Interviewer: The starting design is a nanobody against small ribosomal subunit protein bS16 from Chlamydiota.

Target: MAVKIRLRQQGRTNRQTYRLVACDTHVKRDGKYLDNLGWYDPFMAENNAKLNEEKTLHWLNLGAEMTHEAKQLIARVAPGIIKQWNDKREARKVKLAAKRRANRKKSAEPAKETGSKKSAK

Starting nanobody: DVQLVESGGGLVQAGGSLRLSCAASGFTFSDSYMYWGRQAPGKGREWVSGINPDGSQAAYASSVKGRFTISRDNAKNTLYLQMNNLKPEDTALYYCVKSESKILFFGRLDDPSYYWGQGTQVTVSS

This is the structural model for those sequences.
Amino acid sequence: MAVKIRLRQQGRTNRQTYRLVACDTHVKRDGKYLDNLGWYDPFMAENNAKLNEEKTLHWLNLGAEMTHEAKQLIARVAPGIIKQWNDKREARKVKLAAKRRANRKKSAEPAKETGSKKSAK
Amino acid sequence: DVQLVESGGGLVQAGGSLRLSCAASGFTFSDSYMYWGRQAPGKGREWVSGINPDGSQAAYASSVKGRFTISRDNAKNTLYLQMNNLKPEDTALYYCVKSESKILFFGRLDDPSYYWGQGTQVTVSS
């Protein structure tokens, strides 16, 4: 199951507001969701968004992707979350690149250096 | 190519009014979320107002709410900002802004999903 964090439309027809949600990637924008992470009301002049940082980090740590608008909202309200997320992504890239380099080195030099000698009693 | 050309700025006395226009081309105007932003001398950019594609929903910064009205004419591909009861602190370069977003969203001002026009100067004398 692929999980995405996105803004889900709600509110009245002429006063649309949004809920930040974790949902299955294959679910339509305004369909069922797995978790409620916060809200955004563009019509409030001040304090027009709030998010549950613990829940948001939870889903991001499980590998959820963010839509562009969701990422922008999180970056505005809780920029530390985006920093942590970016740092983890960069660390994974470095670790994966090191693993690929190590595997290539093993493939290029398969055991021909060692273990060639075995004594019988 | 997205093109946004603002006009209607000028010098006005405090308490006065101006109406800004933005001629839009290079995209489907009637499908786009549109905004006004501004930048006062020596300060960063800030959002002023935004409006959804059919013009039925508009939102405003607290400093201009009740004095400014955003509107659009989709038949003319034109965005408007009616500014009433102008104050010296409204002095700024005013920008028309197009968003790639599918919601009315006042995001980071430097986000590349926003397309900014060249701006029109509004100067309010005390």
């Amino acid at each position: 199951m692929a999980v995405k964090i996105r803004l889900r439309q709600q509110g009245r027809t002429n006063r649309q507001t949004y809920r930040l949600v974790a949902c299955d990637t294959h679910v339509k924008r305004d369909g069922k969701y797995l978790d409620n992470l916060g809200w955004y009301d563009p019509f409030m002049a001040e304090n027009n968004a709030k998010l549950n940082e613990e829940k948001t980090l939870h889903w991001l740590n499980l590998g959820a992707e963010m839509t562009h608008e969701a990422k922008q909202l999180i970056a505005r309200v809780a920029p530390g979350i985006i920093k942590q997320w970016n740092d983890k992504r960069e660390a994974r890239k470095v670790k994966l690149a090191a693993k690929r380099r190590a595997n290539r080195k093993k493939s290029a030099e398969p055991a021909k250096e060692t273990g060639s000698k075995k004594s019988a009693k | 190519d997205v093109q946004l050309v603002e006009s209607g700025g000028g010098l006005v006395q405090a308490g006065g009014s101006l109406r800004l226009s933005c001629a839009a081309s290079g995209f489907t105007f009637s499908d786009s979320y549109m905004y006004w932003g501004r930048q006062a001398p020596g300060k960063g950019r800030e959002w002023v107002s935004g409006i959804n594609p059919d013009g039925s929903q508009a939102a405003y910064a607290s400093s201009v709410k009740g004095r400014f009205t955003i509107s659009r004419d989709n038949a003319k591909n034109t965005l408007y900002l009616q500014m009433n009861n102008l104050k010296p602190e409204d002095t700024a370069l005013y920008y028309c802004v197009k968003s790639e977003s599918k919601i009315l969203f006042f995001g980071r001002l430097d986000d590349p999903s926003y397309y900014w026009g060249q701006g029109t100067q509004v100067t309010v004398s005390s």

How does it sit?

Designer: Every structure and binding outcome here is a computer prediction, not a measurement. Numbering runs sequentially along each chain, without an antibody scheme.

The nanobody's third binding loop, CDR3, supplies most contacts. Its I103, L104 and F105 cover a largely hydrophobic target patch that includes L7, Y18, Y40, P42 and L73, and its backbone hydrogen-bonds to target Y40, Q72 and R76. From CDR2, Q57 and A59 rest against target F43.

Interviewer: The first candidate changes the binder's S to Y at position 32 and D to S at 54. Neither original residue steadily touches the target. What is the expected effect?

Designer: Binding is expected to diminish, and no reliable pose emerges. The contacts don't explain why. The start remains our working design.

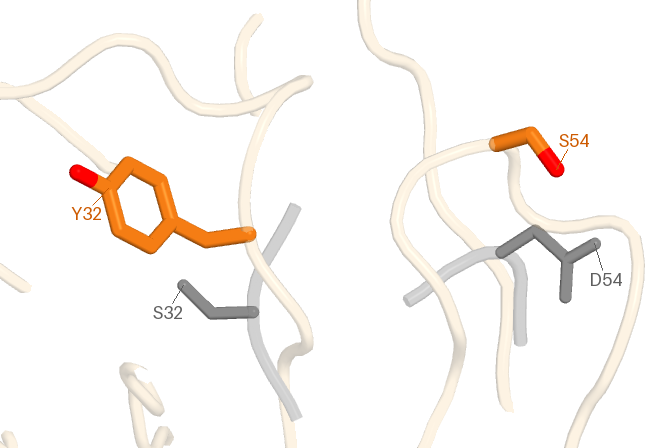
S to Y at 32 and D to S at 54, with no target residue near enough to draw; close-ups show old side chains gray, new ones orange and target residues blue. In every panel, a dashed line is a polar contact in that particular model; a bond that most other predictions lack is treated as absent in the text.

Interviewer: Take that same pair with E to G at 100 and I to L at 103. E100 has no steady contact, while I103 lies against target L7, Y18 and E69. Tighter or looser?

Designer: Much looser, by prediction, with no dependable pose. Glycine may make CDR3 floppier, or leucine may fit the patch less well, but their effects can't be separated.

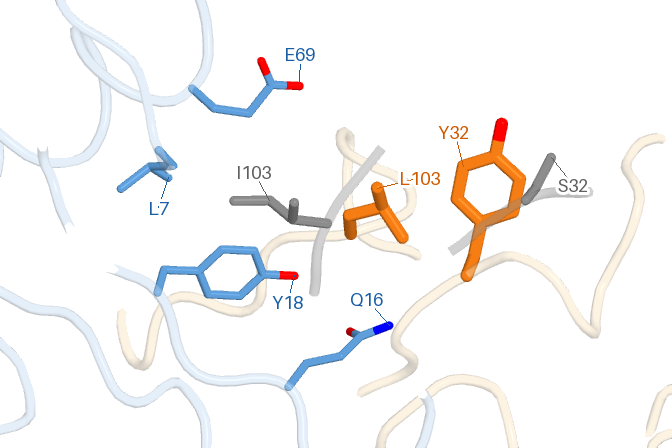
I to L at 103 and S to Y at 32, with target L7, Q16, Y18 and E69.

Interviewer: Next are A to R at 58, S to D at 101, F to Y at 106 and Y to N at 114. A58 grazes target F43, S101 hydrogen-bonds to target E69, F106's backbone bonds to target Y40 and R76, and Y114 has no steady partner. Is the hold reduced?

Designer: Yes, the predicted hold is greatly reduced, and the binder's placement becomes uncertain. Aspartate beside target E69 could bring like charges together, though any of the four might contribute.

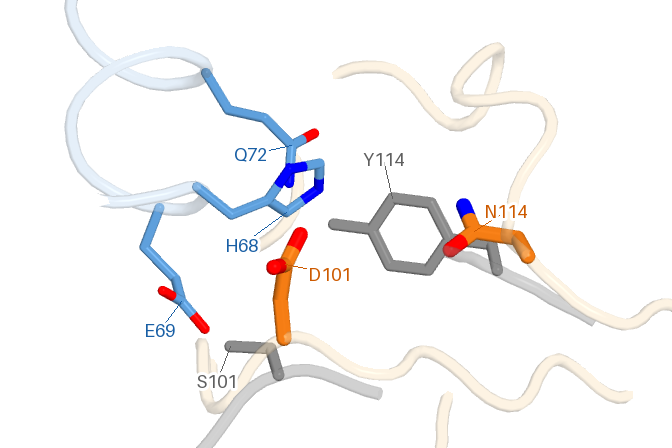
S to D at 101 and Y to N at 114, laid onto the earlier pose beside target H68, E69 and Q72.

Interviewer: Does F to Y at 106 alone, where the backbone bonds to target Y40 and R76, strengthen binding?

Designer: No, modelled binding gets weaker, without a trustworthy pose. Tyrosine adds only a hydroxyl, so I infer that this spot accommodates the extra polar group poorly.

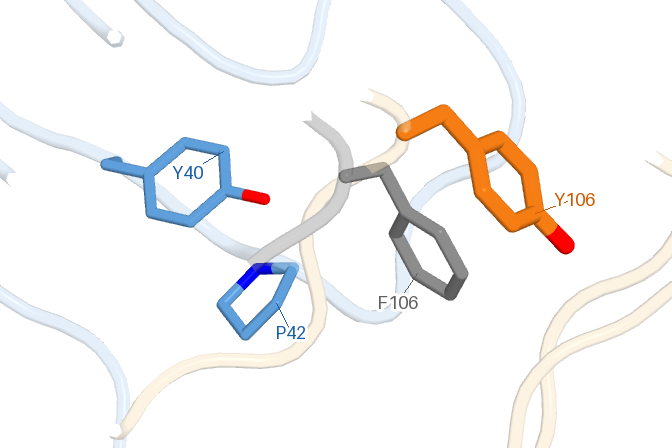
F to Y at 106, with target Y40 and P42.

Interviewer: What should we expect from L to F at 104? The leucine touches target P42, and its backbone bonds to target Y40.

Designer: It is expected to enhance binding, and this becomes the working design. F104 touches target P42 and F43, with its backbone now bonding to target Y18. Binder F105, F106 and R108 also gain packing against target L7, P42 and Q72, respectively. The larger ring probably seats the loop more snugly in this sequence.

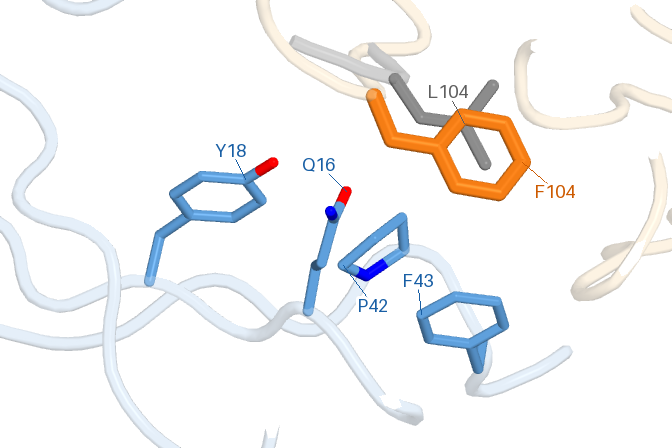
L to F at 104, with target Q16, Y18, P42 and F43.

Interviewer: Binder R108 leans on target Q72 and bonds to it through the backbone. Tighter or looser after R to L at 108?

Designer: Looser, in the prediction. Leucine keeps both contacts and reaches target R76, but binder D111 loses a hydrogen bond to target Q72. That loss may outweigh the added packing here.

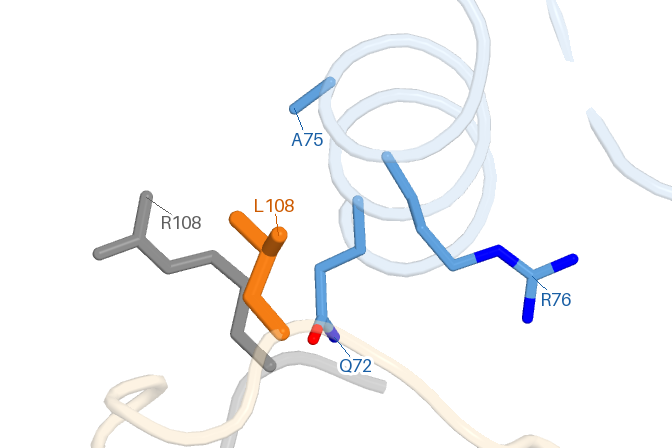
R to L at 108, with target Q72, A75 and R76.

Interviewer: Now Q to R at 57, F to L at 105, R to K at 108 and S to D at 113. Q57 contacts target N14 and F43; F105 contacts target L7, Y40, E69, Q72 and L73; R108 meets target Q72; S113 has no steady contact. Does the hold suffer?

Designer: Yes, the computed hold falls sharply, with no convincing pose. Removing such a well-surrounded ring at 105 is a plausible cause, though it isn't isolated.

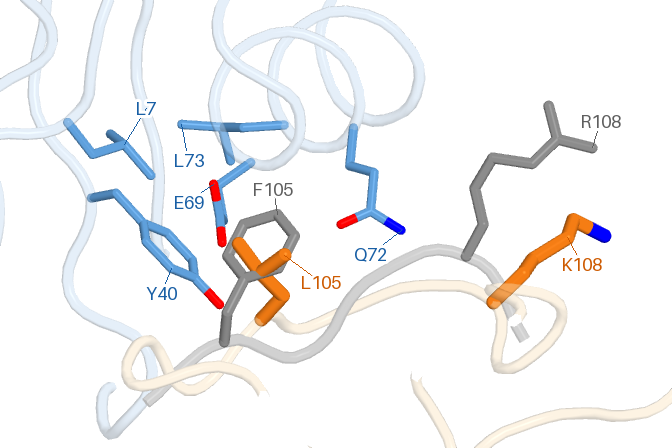
F to L at 105 and R to K at 108, with target L7, Y40, E69, Q72 and L73.

Interviewer: Consider Q to L at 57 and I to F at 103. Q57 bonds to target N14's backbone, and I103 sits against target L7, Y18 and E69. Does binding strengthen?

Designer: No, predicted binding gets far weaker, and the pose is unresolved. Leucine cannot make glutamine's side-chain hydrogen bond, and a new ring beside binder F104 might crowd the loop.

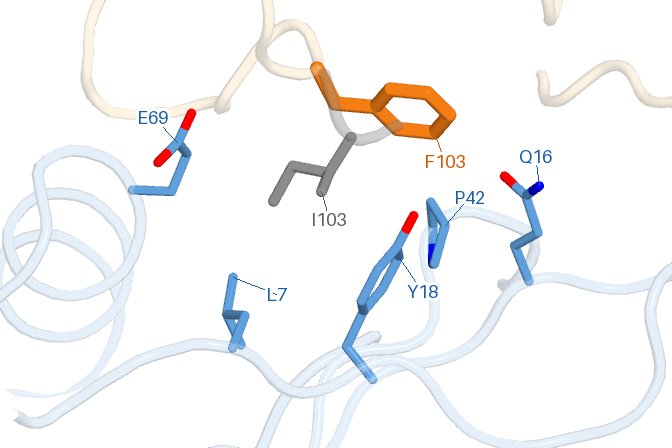
I to F at 103, laid onto the earlier pose with target L7, Q16, Y18, P42 and E69.

Interviewer: Suppose I to F at 103, on that same patch, comes with E to N at 100, which has no steady contact. What effect is expected?

Designer: Binding is expected to diminish. F103 touches the same target residues as isoleucine, N100 stays uninvolved, and binder F106 gains a backbone bond to target R76. Those contacts don't account for the decline.

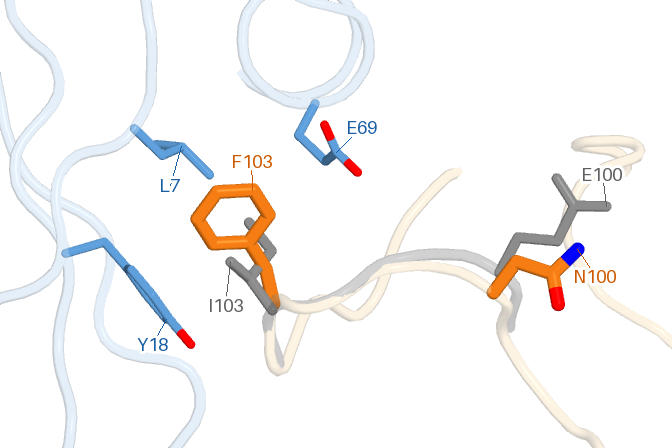
I to F at 103 and E to N at 100, with target L7, Y18 and E69.

Interviewer: Another candidate combines Q to L at 57, I to F at 103, F to L at 104 and R to L at 108. On the target, Q57 meets N14 and F43; I103 meets L7, Y18 and E69; F104 meets Y18, P42 and F43; and R108 meets Q72. Tighter or looser?

Designer: Tighter, as modelled, so all four enter the working design. L57 keeps its packing without the hydrogen bond, F103 adds target Y40, and L108 adds target A75 and R76. The backbones of L104 and F106 bond to target Y40 and R76, respectively, although D111 loses its bond to target Q72.

Three of these substitutions appear in earlier candidates predicted to bind more weakly, so context matters. Perhaps a ring at 103 fits best beside the smaller leucine at 104, but no single substitution can take the credit.

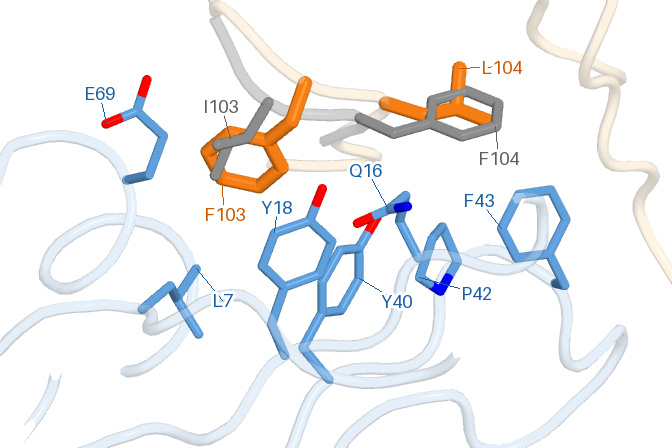
I to F at 103 and F to L at 104, with target L7, Y18, Y40, P42 and F43.

Interviewer: From there, take M to L at 34, L to N at 57, F to T at 103 and F to L at 105. M34 has no steady contact, L57 touches target N14 and F43, and both rings contact target L7, Y40 and E69. Is the hold reduced?

Designer: Yes, severely in the prediction, and no clear pose remains. Shrinking both rings probably strips away much of the hydrophobic contact, though the other substitutions may matter too.

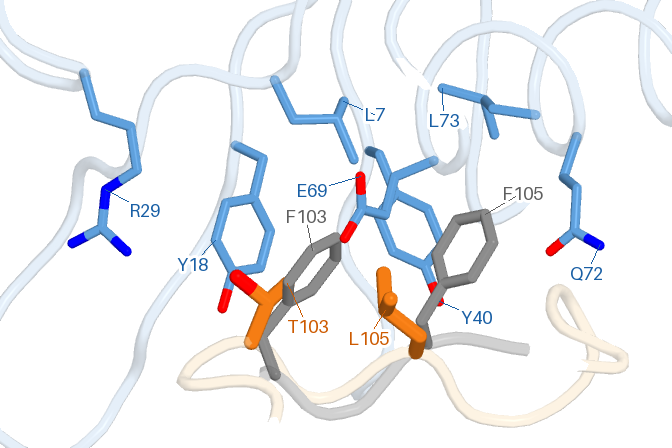
F to L at 105 and F to T at 103, with target L7, Y18, Y40, E69, Q72 and L73.

Interviewer: Do S to K at 32 and A to I at 59 strengthen binding? S32 has no steady partner, and A59 rests on target F43.

Designer: Yes, they strengthen predicted binding, and both join the working design. I59 spans target P42 and F43, while K32 makes no steady contact. Binder L57 gains target Q16, S101 switches its hydrogen bond from target E69 to Q72, and K102's backbone bonds to target E69. Binder S62 and L104 lose packing against target E46 and P42, respectively. Isoleucine plausibly covers the hydrophobic surface better than alanine, but lysine could contribute indirectly.

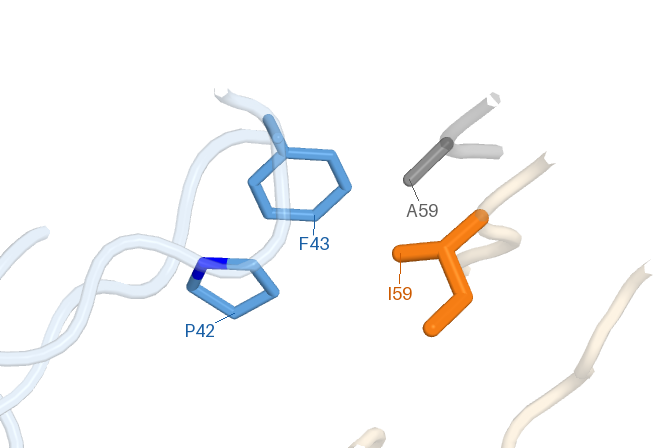
A to I at 59, with target P42 and F43.

Interviewer: What is expected from F to L at 103 with L to G at 108? F103 covers target L7, Y18, Y40 and E69, and L108 covers target A75 and R76.

Designer: Binding is expected to diminish greatly, with no credible pose. Both substitutions remove nonpolar bulk, and glycine may also loosen the loop.

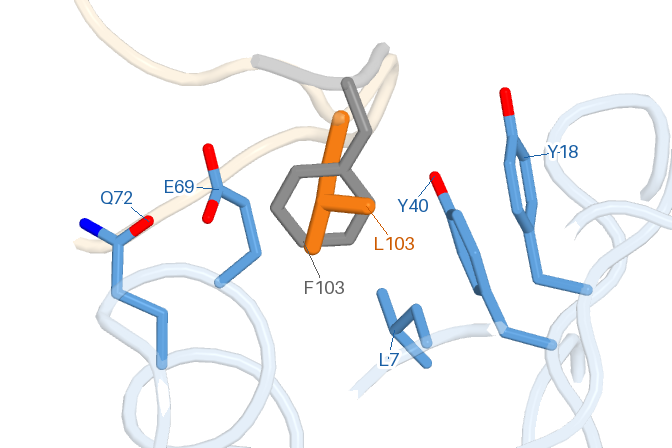
F to L at 103, with target L7, Y18, Y40, E69 and Q72.

Interviewer: Next come L to R at 57, A to F at 58, F to Y at 103 and D to E at 111. L57 touches target N14, Q16 and F43; A58 brushes target F43; F103 occupies the patch around target Y18; D111 meets target Q72. Tighter or looser?

Designer: Far looser, as computed, and the placement is doubtful. Every side chain grows, so crowding is possible, but I can't single out a cause.

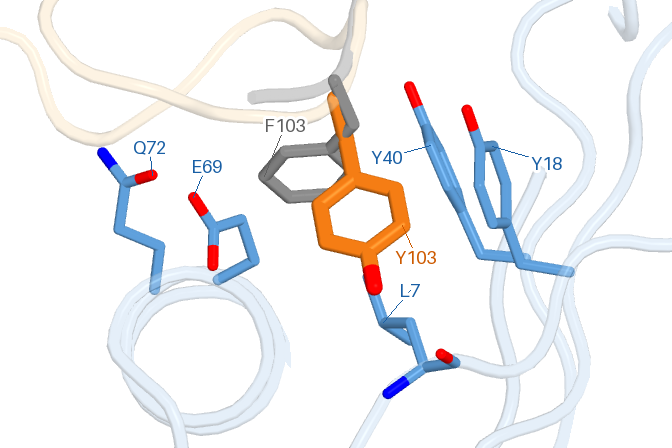
F to Y at 103, laid onto the earlier pose with target L7, Y18, Y40, E69 and Q72.

Interviewer: In this working design, F106's backbone bonds to target R76. Does F to Y at 106 reduce the hold here?

Designer: Yes, the predicted hold drops steeply. Y106 only skims target Y40 and R76, and the backbone bond disappears. Binder S101 loses its bond to target Q72 and L108 loses target R76, although D111 gains a bond to target H68. The hydroxyl again seems poorly tolerated, perhaps because it shifts the loop.

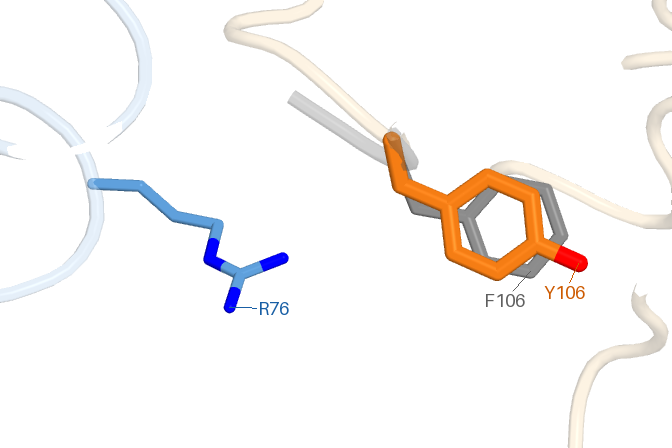
F to Y at 106, with target R76.

Interviewer: Consider L to N at 57, I to A at 59, and F to L at both 103 and 105. L57 and I59 share target F43, both rings touch target Y40, and F105 also meets target Q72, L73 and R76. Does binding strengthen?

Designer: No, modelled binding gets much weaker, despite new hydrogen bonds, including those from N57 to the target backbone at T13 and R15. L103 keeps the same partners, but A59 loses target P42, L105 loses target L73 and R76, and S101 loses its bond to target Q72. The added bonds apparently cannot compensate for smaller hydrophobic side chains.

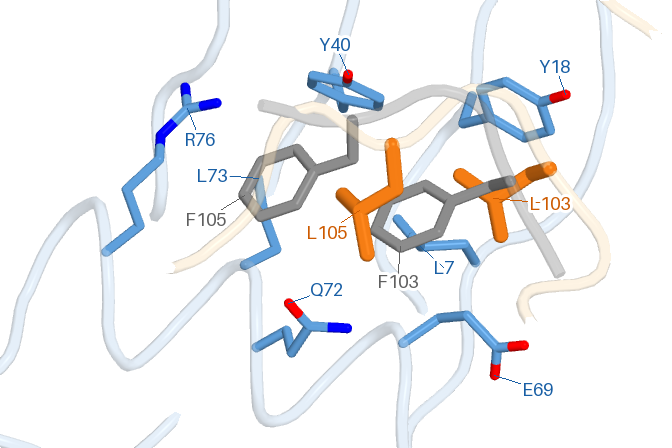
F to L at 103 and 105, with target L7, Y18, Y40, E69, Q72, L73 and R76.

Interviewer: Which design comes out best overall?

Designer: The one carrying K32, L57, I59, F103 and L108, with position 104 back to leucine. It has a confidently modelled interface and is predicted to bind far better than the start.

Its sequence: DVQLVESGGGLVQAGGSLRLSCAASGFTFSDKYMYWGRQAPGKGREWVSGINPDGSLAIYASSVKGRFTISRDNAKNTLYLQMNNLKPEDTALYYCVKSESKFLFFGLLDDPSYYWGQGTQVTVSS

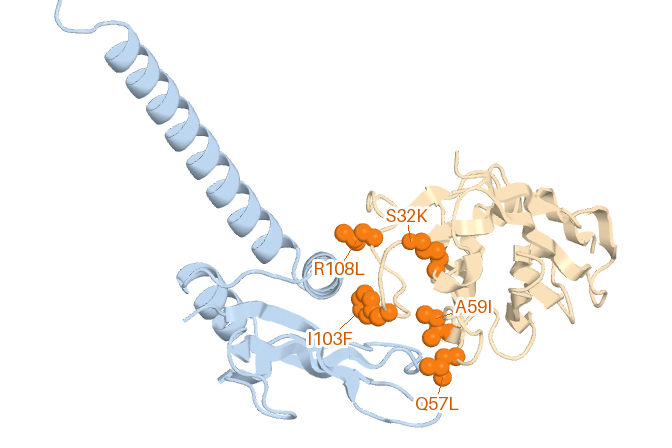
The whole final complex, with the target pale blue, the binder pale orange and side chains that differ from the start as orange spheres.

Interviewer: What does this target want from a binder?

Designer: The predictions favor phenylalanines at binder 103 and 105, covering target L7, Y18, Y40 and L73, with leucine between them. Phenylalanine at 104 helps beside I103, but neither candidate pairing it with F103 improves. Around that core, they favor aliphatic side chains in combination: L57 and I59 over target F43, and L108 against target A75 and R76. The CDR3 backbone supplies hydrogen bonds to target E69, Y40 and R76, while the small polar S101 and S113 bond to target Q72.

The clearest thing to avoid is tyrosine at 106. Candidates that shrink the core rings or put arginine at 57 also fare badly, though always with other substitutions present. The predictions favor hydrophobic side chains that fit together, even at the cost of a hydrogen bond.